Student: A tryptophan sits in a loop of this target, a very-short-patch-repair endonuclease from Caulobacteraceae, right beside an arginine. How does our minibinder meet it?

Target: MILIYPFHAAVPLTYQRAARMRRNLTPPEARLWRYLKGGNLGGAKFWRQHPVGVYILDFYCPAAKLAVEVDGAVHAIPEKILHDRRRTAGLEAQGIRVLRYPAITIRDELDGVLAGIREAVGRGL

Starting binder: QPLFVYYDSSGTRLSEEETEALNDVNNDLGDGMDAAEAAGDRDSEAEAERRILRELLARAEREGDPVRADIIRRLLA

This is the structural model for those sequences.
């Protein structure tokens, strides 16, 4: 059993349990992952569904300390907006930059998403 | 201060190399689990996970990657 002591929350989870919380990628996540995996985006290594404390990051580039998140919500309610702000602030306090893209943007503007991620990776190196 | 600190069940901290191998294995495990789901695999999630990990272990052993192989054995344990 492997325990994770990430991030300020300090909630110990087994790595297997954390990884199981989001095993299958959603369709927009899977579409993006095809272009991120295997160093396909400029040689940058990404980890999928990477656990940090009580959170699972959709994609994480360790070399650039860059998280990329796919937001599937069509309508943002106030509680979700506040939760996302707290999540982003906590990650940024640990030196992790967060790019968040709506699922519709992944569907309709993928080339721009990939260019933005590539640029963000370059800035973090 | 490290962003992520990983420990085995004995309380020993994973090395940077071991941590990288763990997260790389998790990519391949996740890809394998997605492929099994798409193929309509009837195995339980736990059965599919162990089958895929055994396949990854066999590959790591063939390729002479002892750090990766050790991480996979610990996930199977």
């Amino acid at each position: 059993m492997i325990l994770i002591y990430p991030f300020h929350a300090a909630v110990p989870l087994t790595y297997q349990r954390a990884a199981r919380m989001r095993r299958n990628l959603t369709p927009p996540e899977a579409r993006l992952w095809r272009y991120l995996k295997g160093g396909n985006l400029g040689g940058a290594k990404f980890w999928r569904q990477h656990p940090v404390g009580v959170y699972i990051l959709d994609f994480y580039c360790p070399a650039a300390k860059l998280a990329v998140e796919v937001d599937g919500a069509v309508h943002a309610i106030p509680e979700k907006i506040l939760h996302d702000r707290r999540r982003t602030a906590g990650l940024e306090a640990q030196g992790i930059r967060v790019l968040r893209y709506p699922a519709i943007t992944i569907r309709d503007e993928l080339d721009g998403v990939l260019a933005g991620i590539r640029e963000a990776v370059g800035r973090g190196l | 201060q490290p962003l992520f600190v990983y420990y085995d069940s004995s309380g020993t901290r994973l090395s940077e190399e071991e941590t990288e191998a763990l997260n790389d294995v998790n990519n391949d495990l996740g890809d394998g689990m997605d492929a099994a789901e798409a193929a309509g695999d009837r195995d339980s999630e736990a059965e599919a996970e162990r089958r895929i990990l055994r396949e990854l272990l066999a590959r790591a052993e063939r390729e002479g990657d002892p750090v990766r192989a050790d991480i996979i054995r610990r996930l199977l344990a």

Tutor: All the complexes here are computed models, and every binding outcome is a prediction drawn from them, with nothing measured. The binder's first helix lies across that pair, the target's Trp47 and Arg48, while its strand pairs with the target's N-terminal strand.

Student: What if the binder has tyrosine in place of Asn23 and methionine in place of Leu75?

Tutor: Asn23 rests on the target's Trp47, and Leu75 on its Gln16. Predicted binding is essentially unchanged, so the starting design remains the current lead. Tyr23 also reaches the target's Lys45 and Pro62, but Met75 has no steady partner, so gains and losses may cancel.

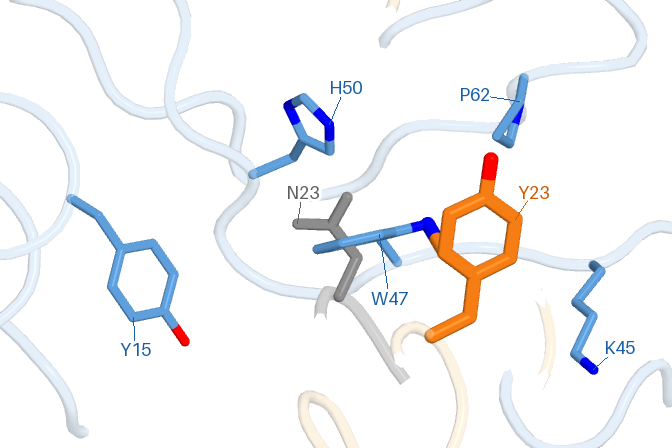
Tyrosine (orange) in place of Asn23 (gray), with target residues in blue, including Lys45, Trp47 and Pro62. These views use one predicted model apiece and draw its polar contacts as dashes; only those that persist from model to model count as bonds in the text.

Student: And isoleucine in place of Tyr7, asparagine in place of Asp31 and lysine in place of Arg74?

Tutor: On the target, Tyr7 pairs backbones with Leu3 and touches Tyr5, Asp31 hydrogen-bonds to Trp33 and forms a salt bridge with Arg48, and Arg74 grazes Met1 and Gln16. This variant is predicted to bind more tightly and becomes the current lead. Ile7 and Asn31 keep those partners, with a hydrogen bond replacing the salt bridge, while Lys74 pairs backbones with the target's Met1 and touches Ile2. That anchoring may help, as may isoleucine's preference for strands, but no swap is isolated.

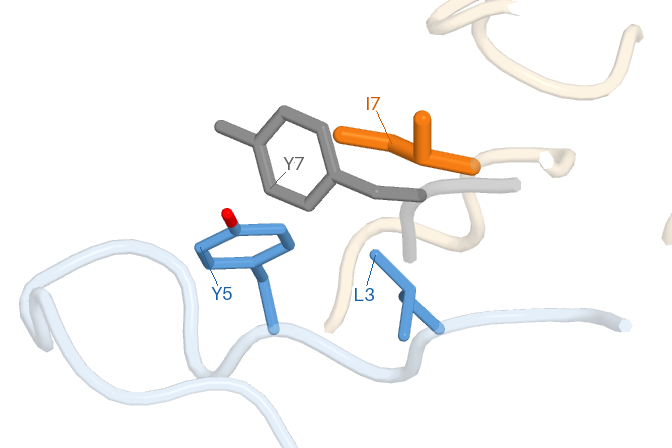
Isoleucine in place of Tyr7, beside the target's Leu3 and Tyr5.

Student: Next, leucine in place of Phe4, methionine in place of Asn23 and phenylalanine in place of Asn26?

Tutor: Phe4 nestles among the target's Ile4, Pro6, His50, Val52, Tyr60 and Ile96. Asn23 touches its Lys45 and Trp47, and Asn26 hydrogen-bonds to its Tyr15, Arg22 and Arg48 backbone. Predicted binding is greatly reduced, with no reliable pose. Leucine may underfill the pocket, and phenylalanine cannot make those side-chain hydrogen bonds.

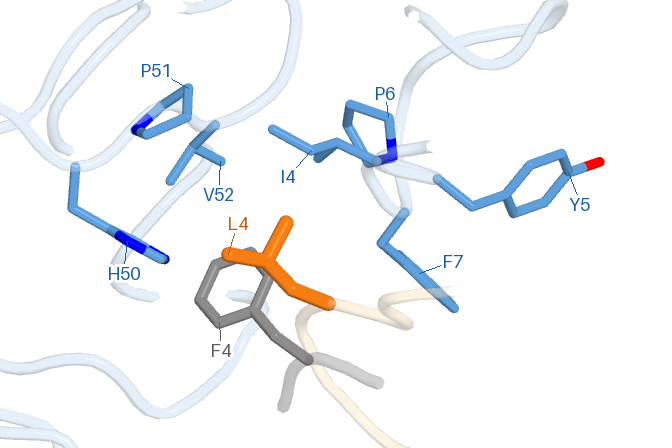
Leucine in place of Phe4, near the target's Ile4, Pro6, His50 and Val52.

Student: How about glutamine in place of Asn23, glutamate in place of Asp24 and alanine in place of Leu29?

Tutor: Asn23 lies against the target's Lys45 and Trp47, Asp24 forms a salt bridge with Lys45, and Leu29 brushes Tyr15 and Arg22. The design is predicted to bind much more weakly. Ala29 loses touch, yet Glu24 keeps the bridge and Gln23 adds hydrogen bonds to the backbone of the target's Lys45 and Phe46. The contacts don't explain such a drop.

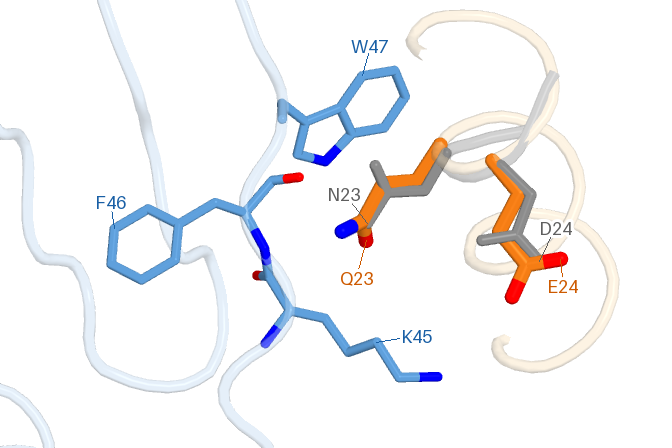
Glutamine in place of Asn23 and glutamate in place of Asp24, by the target's Lys45, Phe46 and Trp47.

Student: Leucine in place of Gln1, with tyrosine in place of Phe4?

Tutor: Gln1 touches the target's Phe7 and hydrogen-bonds through its backbone to Lys65, while Phe4 fills its pocket. Predicted binding is sharply reduced, and the binder finds no convincing position. The mostly nonpolar pocket may fit phenylalanine too closely to take a hydroxyl, though Leu1 could contribute.

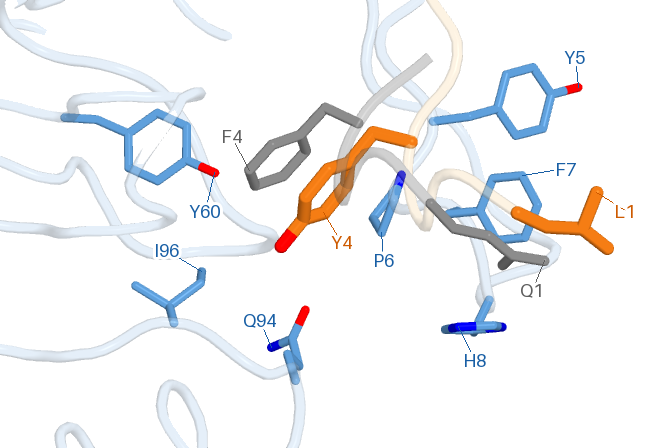
Tyrosine in place of Phe4 and leucine in place of Gln1, overlaid on the earlier pose near the target's Pro6, Phe7, Tyr60 and Ile96.

Student: What about phenylalanine in place of Asn26, histidine in place of Asn27 and aspartate in place of Glu49?

Tutor: Asn26 bonds to the target's Tyr15, Arg22 and Arg48, and Asn27 to the backbone of its Phe46 and Arg48. Glu49 only skims its Ala19 and Arg22. This one is predicted to bind far more weakly, with its placement uncertain. Rings probably cannot reproduce the hydrogen bonds of those compact amides.

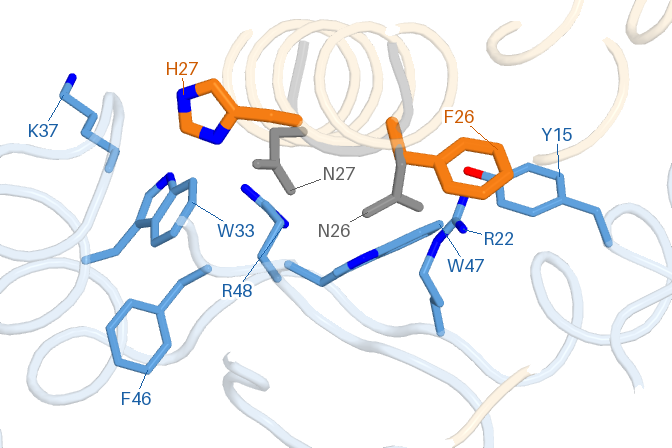
Histidine in place of Asn27 and phenylalanine in place of Asn26, overlaid on the earlier pose by the target's Tyr15, Arg22, Phe46 and Arg48.

Student: Suppose we take alanine in place of Leu3 and methionine in place of Asn23.

Tutor: The binder's Leu3 pairs backbones with the target's Phe7 and touches Lys65, Gly95 and Ile96, while Asn23 meets Lys45 and Trp47. Predicted binding is improved, and both swaps enter the current lead. Ala3 keeps the pairing and the Ile96 contact, and Met23 spreads across the target's Lys45, Phe46, Trp47 and Pro62. A flexible nonpolar chain plausibly suits that patch, though alanine may share the credit. The earlier loss with Met23 probably came from its companion swaps.

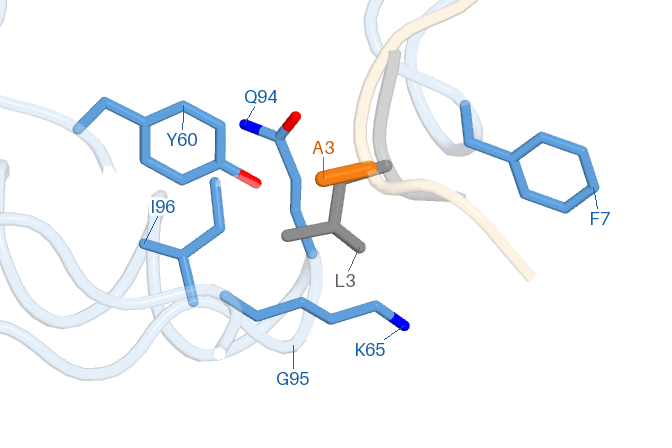
Alanine in place of Leu3, near the target's Phe7, Lys65 and Ile96.

Student: Then isoleucine in place of Val5, aspartate in place of Asn27 and glycine in place of Met33?

Tutor: Val5 pairs backbones with the target's Tyr5, Asn27 bonds to the backbone of its Phe46 and Arg48, and Met33's backbone bonds to its Asn24. The variant is predicted to bind more weakly. Ile5 keeps the pairing, but Gly33 loses contact, and Asp27 trades its bonds to the backbone for a salt bridge with the target's Arg48 and a bond to Trp33. Aspartate lacks asparagine's hydrogen-bond donor, which may matter more than charge, and glycine may loosen the helix.

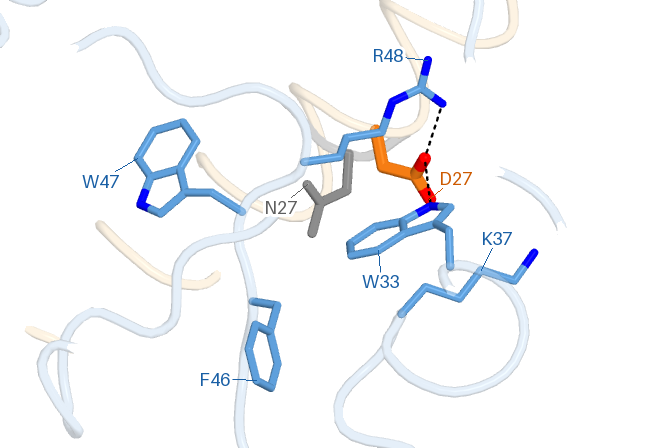
Aspartate in place of Asn27, with the target's Trp33, Phe46, Trp47 and Arg48.

Student: Tyrosine in place of Asn31, phenylalanine in place of Met33 and tyrosine in place of Lys74?

Tutor: Asn31 hydrogen-bonds to the target's Trp33 and Arg48, Met33 to its Asn24, and Lys74 meets its Met1, Ile2 and Gln16. Predicted binding is heavily reduced. Tyr31 and Phe33 hardly reach the target, and Tyr74 loses the bond to Gln16. The rings may be too bulky for this polar network.

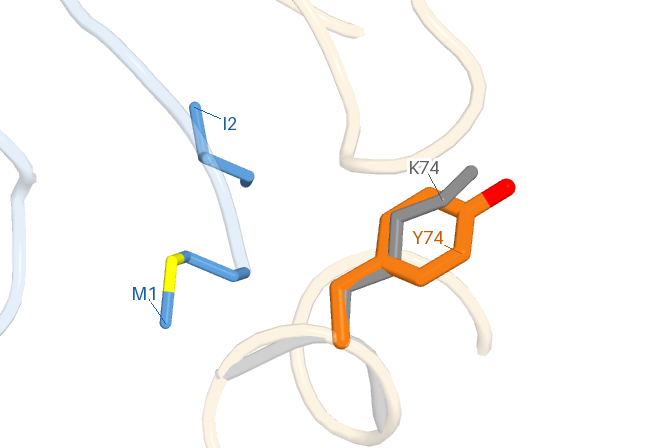
Tyrosine in place of Lys74, beside the target's Met1 and Ile2.

Student: What happens with glutamate in place of Asp8 and alanine in place of Gly30?

Tutor: Asp8 just brushes the target's Met1, and Gly30's backbone hydrogen-bonds to its Arg48. The result is predicted to bind much more weakly, and no trustworthy complex emerges. Even a methyl group may crowd the helix's close approach to Arg48, although Glu8 isn't ruled out.

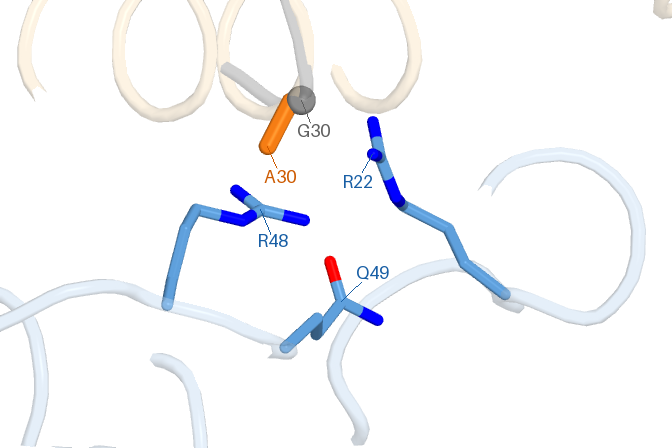
Alanine in place of Gly30, overlaid on the earlier pose near the target's Arg22, Arg48 and Gln49.

Student: And proline in place of Tyr6, with threonine in place of Ala77?

Tutor: Tyr6 lies against the target's Ile4 and Trp47 and hydrogen-bonds to His50, whereas Ala77 scarcely meets Met1. Predicted binding is greatly reduced. Thr77 gains a bond to the backbone of the target's Met1, but Pro6 only grazes its Ile2 and Leu3. Proline removes the aromatic ring and probably distorts the strand.

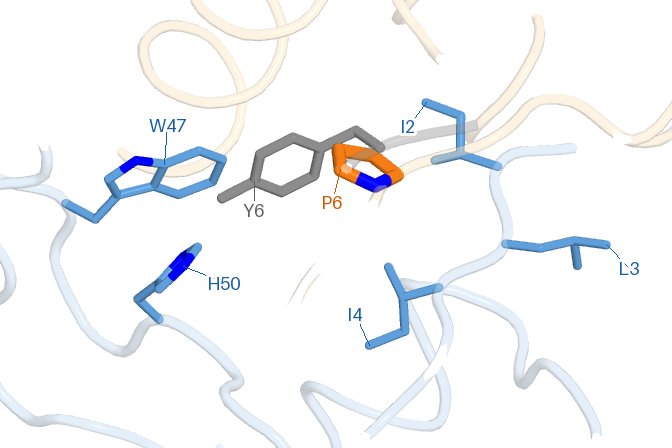
Proline in place of Tyr6, near the target's Ile4, Trp47 and His50.

Student: Valine in place of Tyr6 and tyrosine in place of Ile7?

Tutor: Tyr6 spans the target's Ile4, Trp47 and His50, and Ile7 pairs with its Leu3 and touches Tyr5. This step gives a design predicted to bind far more weakly. Neither new residue holds a steady contact. Since Tyr7 paired normally in the starting design, losing Tyr6 is the likelier cause.

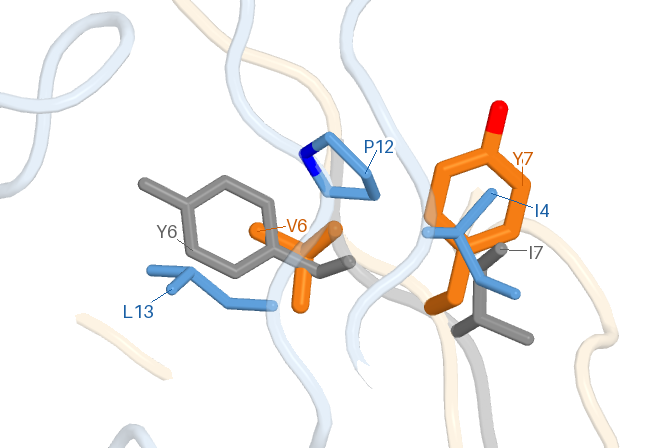
Tyrosine in place of Ile7 and valine in place of Tyr6, with the old binder overlaid on the new pose by the target's Ile4, Pro12 and Leu13.

Student: What of asparagine in place of Tyr6, leucine in place of Asn26 and serine in place of Gly30?

Tutor: Tyr6 and Asn26 both touch the target's Trp47, and Asn26 and Gly30 both bond to its Arg48. Predicted binding is steeply reduced, leaving no dependable pose. Lost ring contacts, lost hydrogen bonds or crowding could each be responsible.

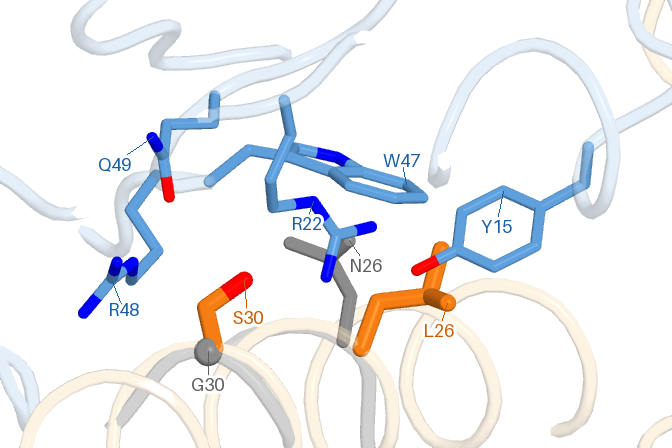
Leucine in place of Asn26 and serine in place of Gly30, overlaid on the earlier pose near the target's Tyr15, Arg22, Trp47 and Arg48.

Student: Valine in place of Ala3, methionine in place of Leu22 and glutamine in place of Lys74?

Tutor: Ala3 meets the target's Phe7 and Ile96, Leu22 its Ile2 and Trp47, and Lys74 its Met1, Ile2 and Gln16. The binder is predicted to bind much more weakly and cannot be placed with confidence. Size at position 3 is an incomplete explanation, since leucine fitted there, so the cause is unclear.

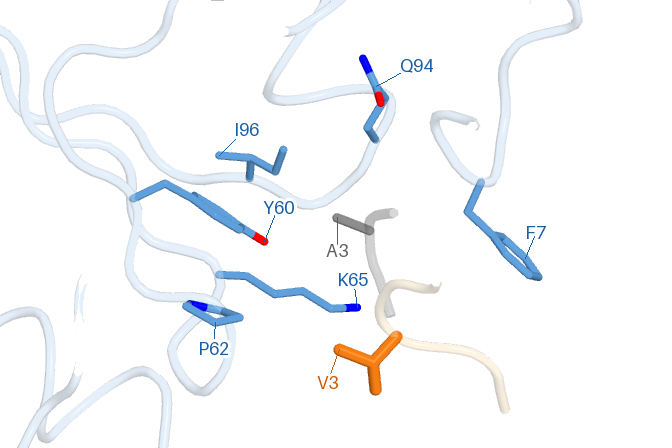
Valine in place of Ala3, overlaid on the earlier pose near the target's Phe7, Lys65 and Ile96.

Student: And at those positions, phenylalanine in place of Ala3, tyrosine in place of Leu22 and isoleucine in place of Lys74?

Tutor: The same contacts are at stake, including the backbone pairing with the target's Phe7 and Met1. Predicted binding is again greatly reduced, without a credible pose. Leucine's shape may matter between the target's Ile2 and Trp47, but these swaps cannot be separated.

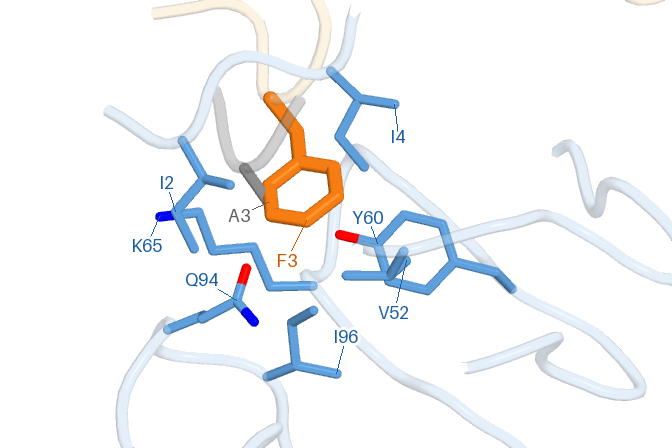
Phenylalanine in place of Ala3, with the target's Val52, Tyr60, Lys65 and Ile96.

Student: How about leucine in place of Asp24 and isoleucine in place of Leu75?

Tutor: Asp24 forms a salt bridge with the target's Lys45, and Leu75 touches its Ile2 and Tyr15 and bonds to Gln16. This variant is predicted to bind far more weakly. Leu24 has no lasting partner, and Ile75 keeps only Tyr15. Both losses may count, though the Glu24 variant suggests that keeping the bridge is no guarantee.

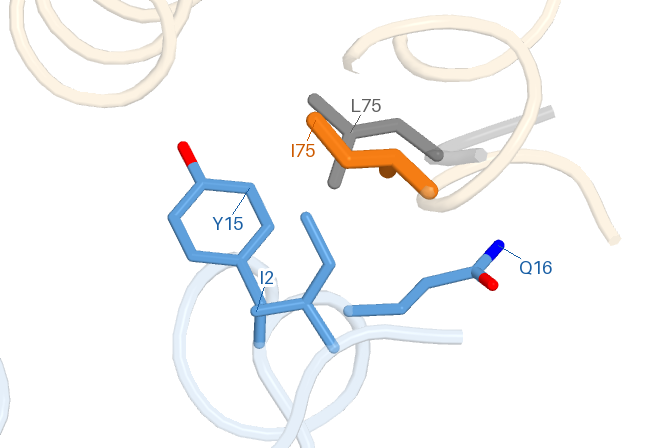
Isoleucine in place of Leu75, beside the target's Ile2, Tyr15 and Gln16.

Student: Which design comes out best?

Tutor: The one carrying Ala3, Ile7, Met23, Asn31 and Lys74. It is predicted to bind much more tightly than the start, with a confidently modeled interface.

Final binder: QPAFVYIDSSGTRLSEEETEALMDVNNDLGNGMDAAEAAGDRDSEAEAERRILRELLARAEREGDPVRADIIRKLLA

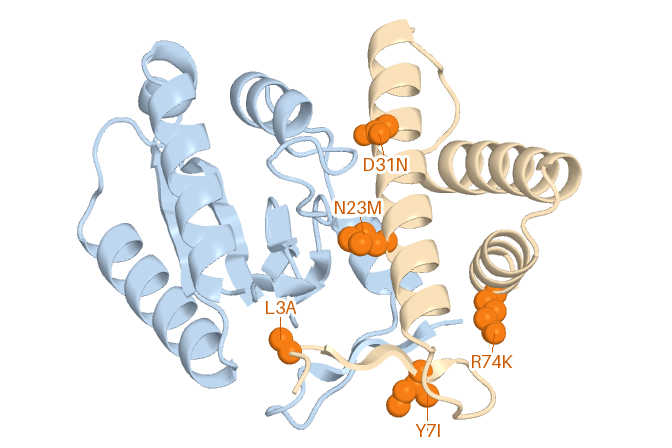
The final complex, with the target pale blue, the binder pale orange and side chains that differ from the start as orange spheres.

Student: So what does this target want?

Tutor: The predictions favor a binder strand paired with the target's N-terminal strand, with Phe4 in the pocket around the target's Val52 and Tyr60, and Tyr6 reaching its Trp47 and His50. On the binder's first helix, they favor nonpolar Leu22 and Met23 against the target's Trp47, Asp24 beside its Lys45, small amides at 26, 27 and 31, and glycine at 30 next to its Arg48. The binder's Lys74 and Leu75 hold the target's N-terminus and Gln16.

They disfavor reshaping the binder's Phe4, removing Tyr6's ring, putting rings in place of those amides or adding a side chain at 30. Because the swaps come in groups, each preference is an inference.